# Designing a minibinder for UPF0260 protein COB77_00725

How can a small helical protein hold on to a surface that mixes exposed aromatic rings, acidic side chains and open stretches of backbone? The rings offer nonpolar contact, while polar groups that lose their water need new partners. This site on COB77_00725, a UPF0260 protein from Gammaproteobacteria, poses that problem to a 73-residue binder.

Target sequence: MSEDKFWESKTLQQMSHHEWESLCDGCGLCCLVKIEDEDTGEIFNTTVSCRQLDTQSCRCRDYKNRLADVPMCIQITLDNLPQLNWLPDSCAYKLLYEGEPLPSWHPLLTGNNHTVHDAGVSAKWFAQSEEYIHPEQLVEFIVFPEK

Starting binder: SRARRTRRFRRMMRVVLPPLADHGRQGRDNALQVFDNVVDVLAALYRPSEEDEELVRELRAEFRAELLELMAQ

Co-folded model of the target and the binder:
């Protein structure tokens, strides 16, 4: 199995499906429910997660079927990546698209998939599943209430 | 407003403490460093002004002490 540093030697277009999927650090931040401010059009993250996110592991419970099961779920592709402005600044897909290096804590660099959580870049520490939250209460979970 | 941002930041700090305390009580020796990292991430999400940075330092110290107490239970 090639374990060379493909994220340094290949363009995003050259990556295999397996290599592309391994770029995900497992932070779970992209699985947070978003709210659009109806006055400004701004998108805000909440601390509430998709029902399929296991908040202890920060892994999707049914990754294979996520797009069919979750209407708001999206597969990150090279074609749509520039339009996903709500991705966290730490996201490997965003960083590599912009020509930036992976963070030092990224599992590809550390060999350890817990290092994203230890770096504090993780929904694990605060996410509450939408299964337990009434939709009318979502605004109370916004991280950035203004701007 | 600044008052609203402060209330939300305090709310988030209280949300993160229980899982971090559980992390530390399970014998994980890096809980304080993980706490500091989580606070850094939360502060970056707020994009603090200079005045907000002083508030973040005060709240970090306050909740760090609380985390130590929770881990000792």

All structures and effects here come from computational prediction, and real binding may differ. Each mutant is compared with the parent, the best design up to that point.

## V38P

Is binding better after V38P, or not?

Prediction: Not. It's far worse. The parent's V38, in helix 2, rests against target G120 and W125, whereas the mutant has no reliable placement. Proline lacks a backbone NH and probably distorts the helix where it meets the target.

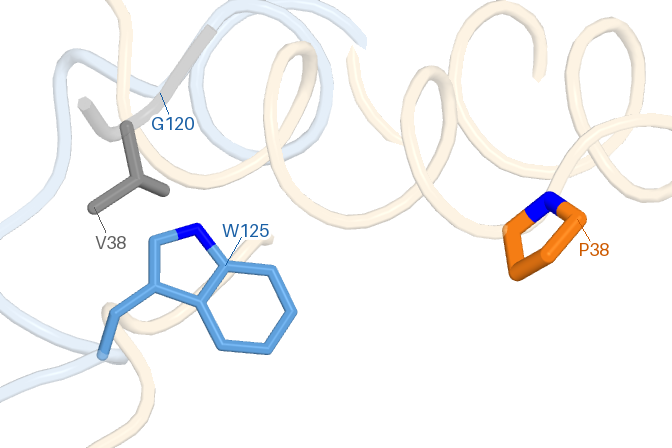
V38P on the parent's pose near target G120 and W125, with the old side chain gray, the new one orange and target residues blue. Only one of the repeated predictions is pictured each time, with dashes for its possible hydrogen bonds; the text goes by what most predictions agree on, which may be fewer bonds.

## Y46M

How would Y46M change the interaction with the target?

Prediction: It likely wouldn't change it. In the binder's loop after helix 2, tyrosine contacts target F144, and methionine reaches I142 and V143 as well. Binder F9 gains target V143, but binder M12 loses F126 and N37 loses A119, so the changes may cancel. The parent keeps tyrosine.

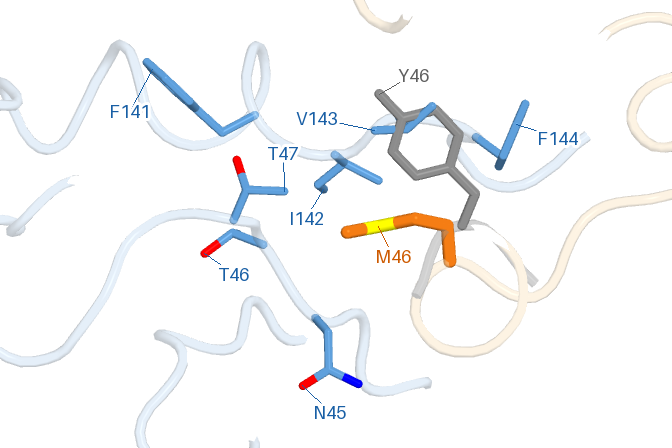
Y46M with target I142, V143 and F144, the old binder overlaid on the new pose.

## V34N

How does V34N alter the interaction between binder and target?

Prediction: The interaction is greatly diminished. Valine, in binder helix 2, sits against target D118 and W125; with asparagine, the binder's position becomes uncertain. A polar amide may lose water here without finding hydrogen bonds to compensate.

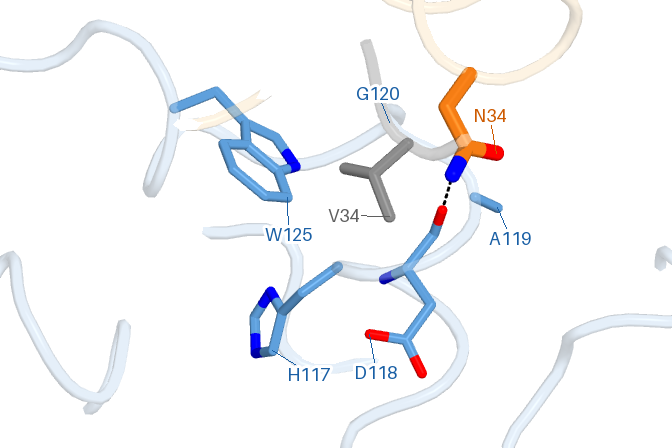
V34N beside target D118, G120 and W125.

## L45I

Does L45I damage the interface?

Prediction: No, binding likely holds about level. At the end of binder helix 2, leucine touches target F144, while isoleucine touches L29. One nonpolar contact seems to stand in for another, and the parent stays as it is.

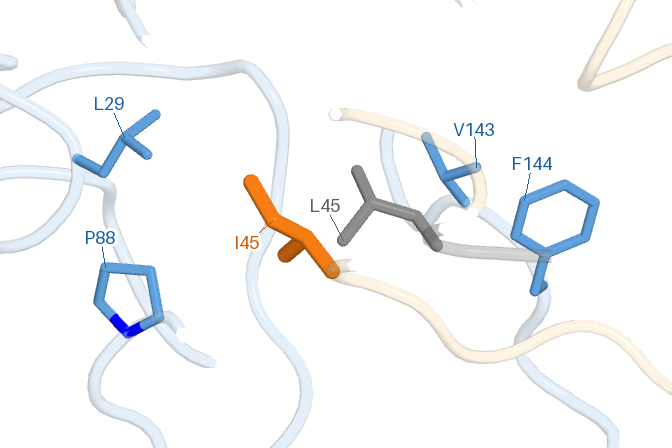
L45I with target L29 and F144.

## V34E

Is binding better with V34E?

Prediction: No, it's much worse. Valine's contacts with target D118 and W125 give way to an unresolved binding arrangement. Glutamate is longer and would bring a negative charge close to D118, so crowding and repulsion are both plausible causes.

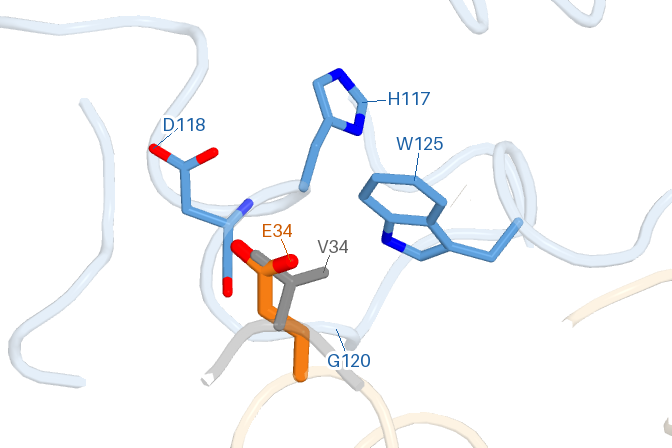
V34E near target D118 and W125.

## L20P

What would L20P do to the interaction?

Prediction: It would weaken it. Binder L20, in helix 1, lies against target W125, and the mutant cannot be placed with confidence. Proline removes leucine's nonpolar reach and, directly after binder P18 and P19, may disturb the helix further.

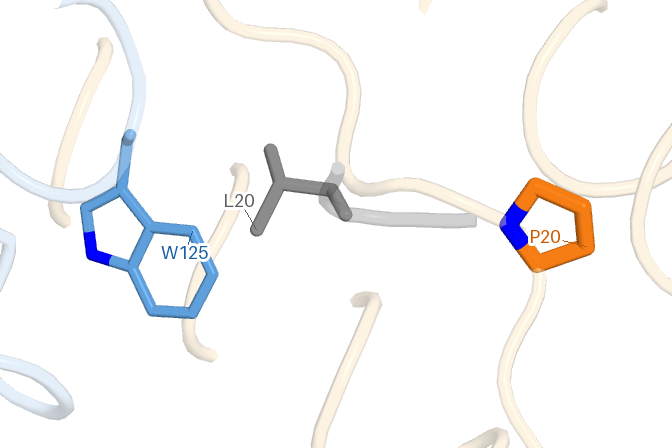
L20P on the parent's pose beside target W125.

## V34A

How does the V34A substitution affect the interaction?

Prediction: The interaction is enhanced. Where valine presses on target D118 and W125, alanine only grazes D118, A119 and G120. Binder H23 gains contact with target D118, binder V41 gains F126, and binder N37 trades A119 for V121. A smaller nonpolar side chain probably lets the surrounding residues settle more closely. V34A joins the parent.

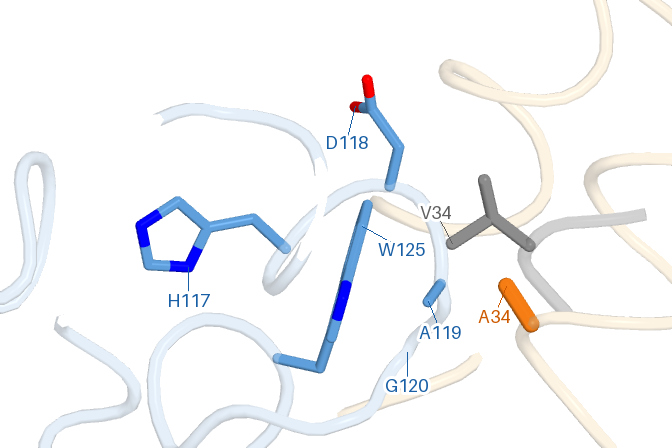
V34A with target D118, A119, G120 and W125.

## M12T

Can you tell me whether M12T harms the interface?

Prediction: Yes, binding likely suffers badly. From binder helix 1, methionine reaches target T47 and F126; with threonine, no dependable complex emerges. Short, polar and less suited to helices, threonine probably cannot fill that space.

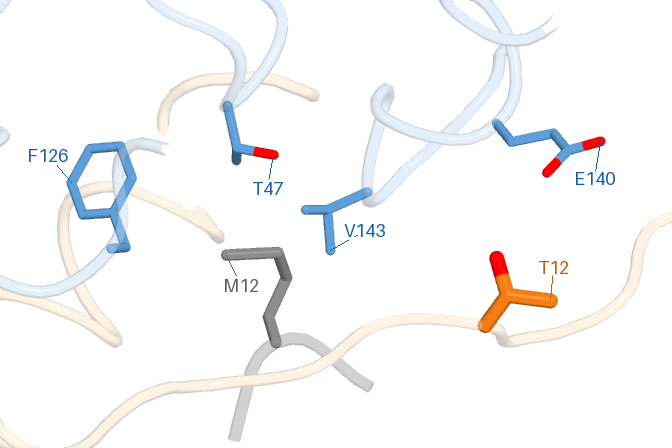
M12T on the parent's pose near target T47 and F126.

## L55K

After L55K, is binding better or not?

Prediction: Not. It's worse. Leucine, in binder helix 3, just brushes target F144, and lysine makes no lasting contact with the target. So small a loss hardly explains the result, though leucine may also help hold the binder's helices together.

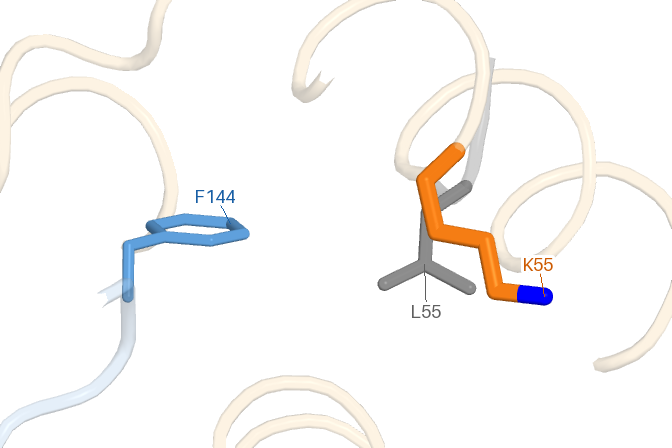
L55K near target F144.

## A34G

How would A34G change the interaction?

Prediction: It would weaken it greatly. Alanine's light contact with target D118, A119 and G120 shrinks to G120 alone. The backbone of binder L45 gains a hydrogen bond to target N45, but binder R8 loses its bond to the I142 backbone, binder H23 leaves D118, and binder R47 loses a salt bridge with target E42. Glycine may loosen helix 2, suggesting that this position needs helix support as well as small size.

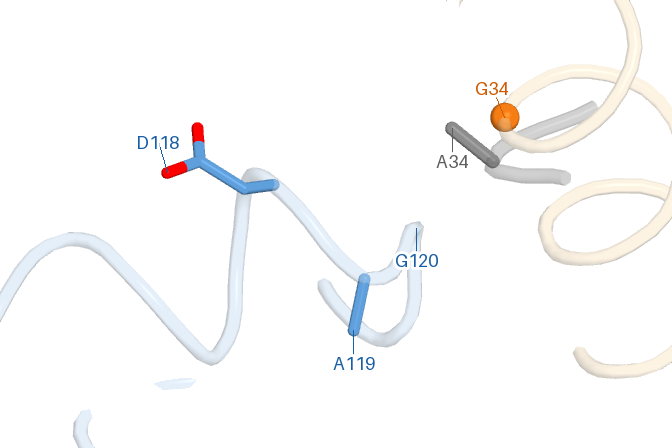
A34G with target D118, A119 and G120.

## G24F

How does G24F alter the interaction?

Prediction: The interaction is greatly enhanced. Glycine, in binder helix 1, has no consistent target contact, while phenylalanine lies against target D118. Binder H23 switches from simply touching D118 to hydrogen bonding with it, although binder F9 loses target F144. The ring may add contact surface, steady the helix and help orient the histidine. G24F enters the parent.

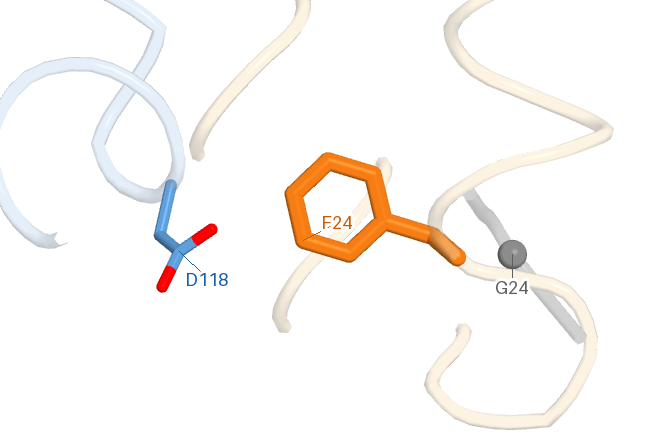
G24F beside target D118.

## H23Q

Does H23Q damage the interface?

Prediction: Yes, binding likely suffers. Histidine, in binder helix 1, both touches target W125 and hydrogen bonds to D118; glutamine keeps only the W125 contact. Farther away, binder R5 loses target F144 and P145, while binder R8 and F9 pick up other contacts. The rigid imidazole probably presents its donor to D118 better than a flexible amide does.

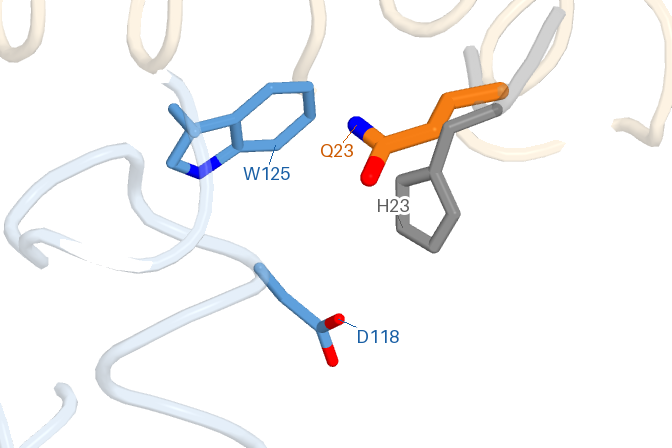
H23Q with target D118 and W125, the old binder overlaid on the new pose.

## Y46N

Is binding better after Y46N, or not?

Prediction: Better, yes. In the current parent, this loop tyrosine contacts target N45, I142, V143 and F144 and hydrogen bonds to the F141 backbone. Asparagine instead sits against target F44 and N45, bonding to the N45 backbone. The backbone of binder L45 also bonds to target N45, and binder L55 settles onto F144, while some contacts with target P145 and F126 disappear. The short amide seems to let the loop pair with the target's strand, which neither tyrosine nor methionine does in this way. Y46N is carried forward.

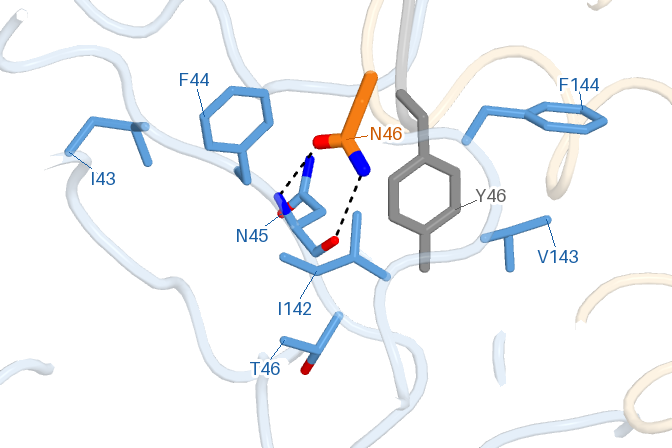
Y46N among target F44, N45, I142, V143 and F144.

## R11L

What effect would R11L have on the interaction?

Prediction: It likely wouldn't change it. Arginine, in binder helix 1, hydrogen bonds to the target's E140 backbone and touches F141. Leucine keeps neither contact, though binder F9 gains target V143. An exposed hydrogen bond competes with water and may be worth little. The parent retains arginine.

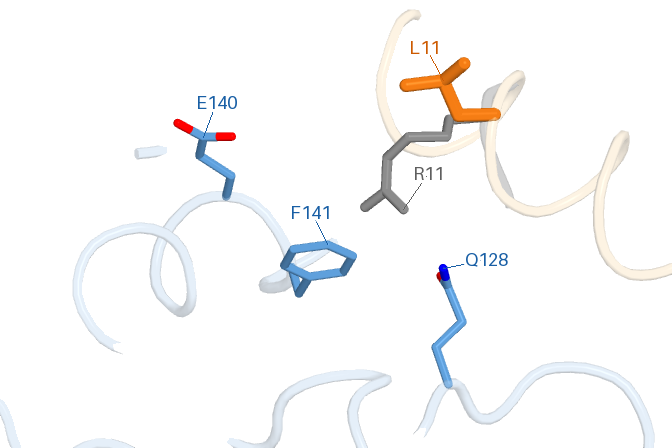
R11L near target E140 and F141.

## R47F

How does R47F alter the interaction?

Prediction: The interaction is sharply diminished. This binder loop arginine has no persistent target contact in the parent, yet phenylalanine leaves the binding mode uncertain. The contacts don't explain this; altered loop shape or the lost charge could be responsible.

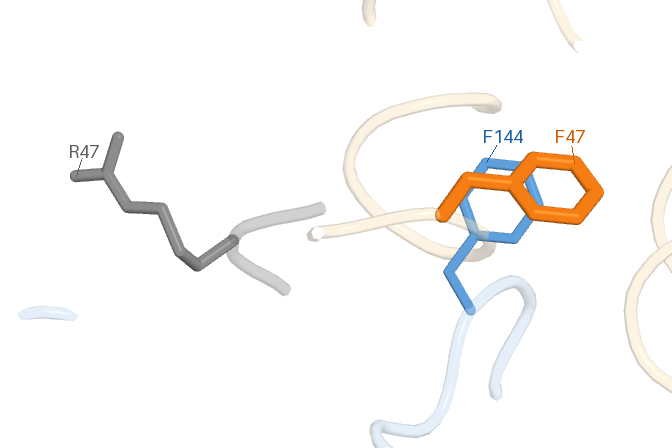
R47F on the parent's pose near target F144.

## F9L

Would you say F9L damages the interface?

Prediction: No, binding likely stays about the same. Phenylalanine, in binder helix 1, skims target V143 and F144, whereas leucine sits more firmly against F144. Binder V16 and V38 gain contacts with target W125 and F126 respectively, but others are lost, including that of binder L55 with F144. The exchange appears even, and phenylalanine stays.

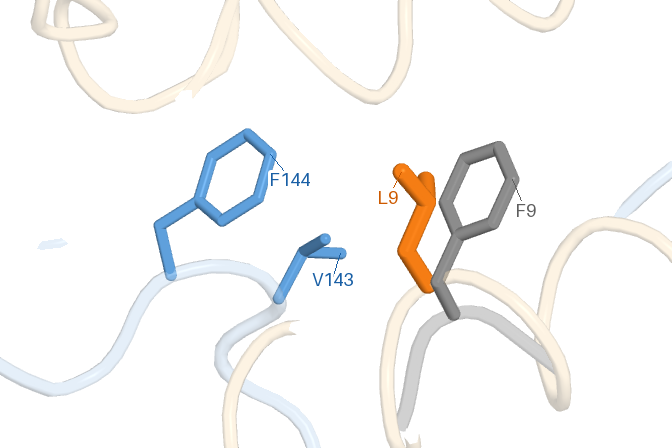
F9L with target V143 and F144.

## What does this target want from a binder?

The best design combines V34A, G24F and Y46N. It is predicted to bind far better than the starting design, with a confidently modelled interface.

Final binder: SRARRTRRFRRMMRVVLPPLADHFRQGRDNALQAFDNVVDVLAALNRPSEEDEELVRELRAEFRAELLELMAQ

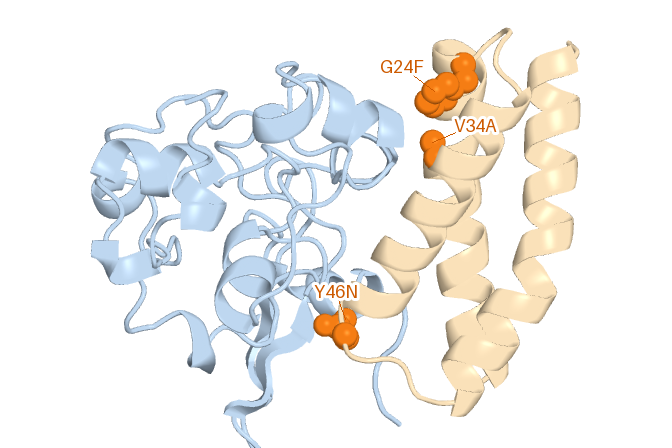
The final complex, with the target pale blue, the binder pale orange and the changed side chains as orange spheres.

The predictions favor nonpolar cover for the target's aromatic rings. Binder M12, V15, V16, V41 and L42 surround target F126, with M12 preferred over shorter, polar threonine. Binder P19, L20, H23 and V38 cover target W125, and binder L55 and V56 meet F144.

Around target D118, they favor histidine as a hydrogen bond donor at binder position 23, phenylalanine at 24 and alanine at 34. Alanine appears to give enough room without glycine's flexibility. Target backbone supplies further anchors: binder N46 and L45 bond to N45, binder N37 to A119, and binder R8 to I142, with R8 also forming a salt bridge to E140. Binder positions 9, 11 and 45 tolerate the nonpolar replacements tried.

The predictions argue against proline at binder positions 20 and 38, asparagine, glutamate or glycine at 34, lysine at 55 and phenylalanine at 47. Those last two show that a residue with little or no modelled target contact is not necessarily free to change.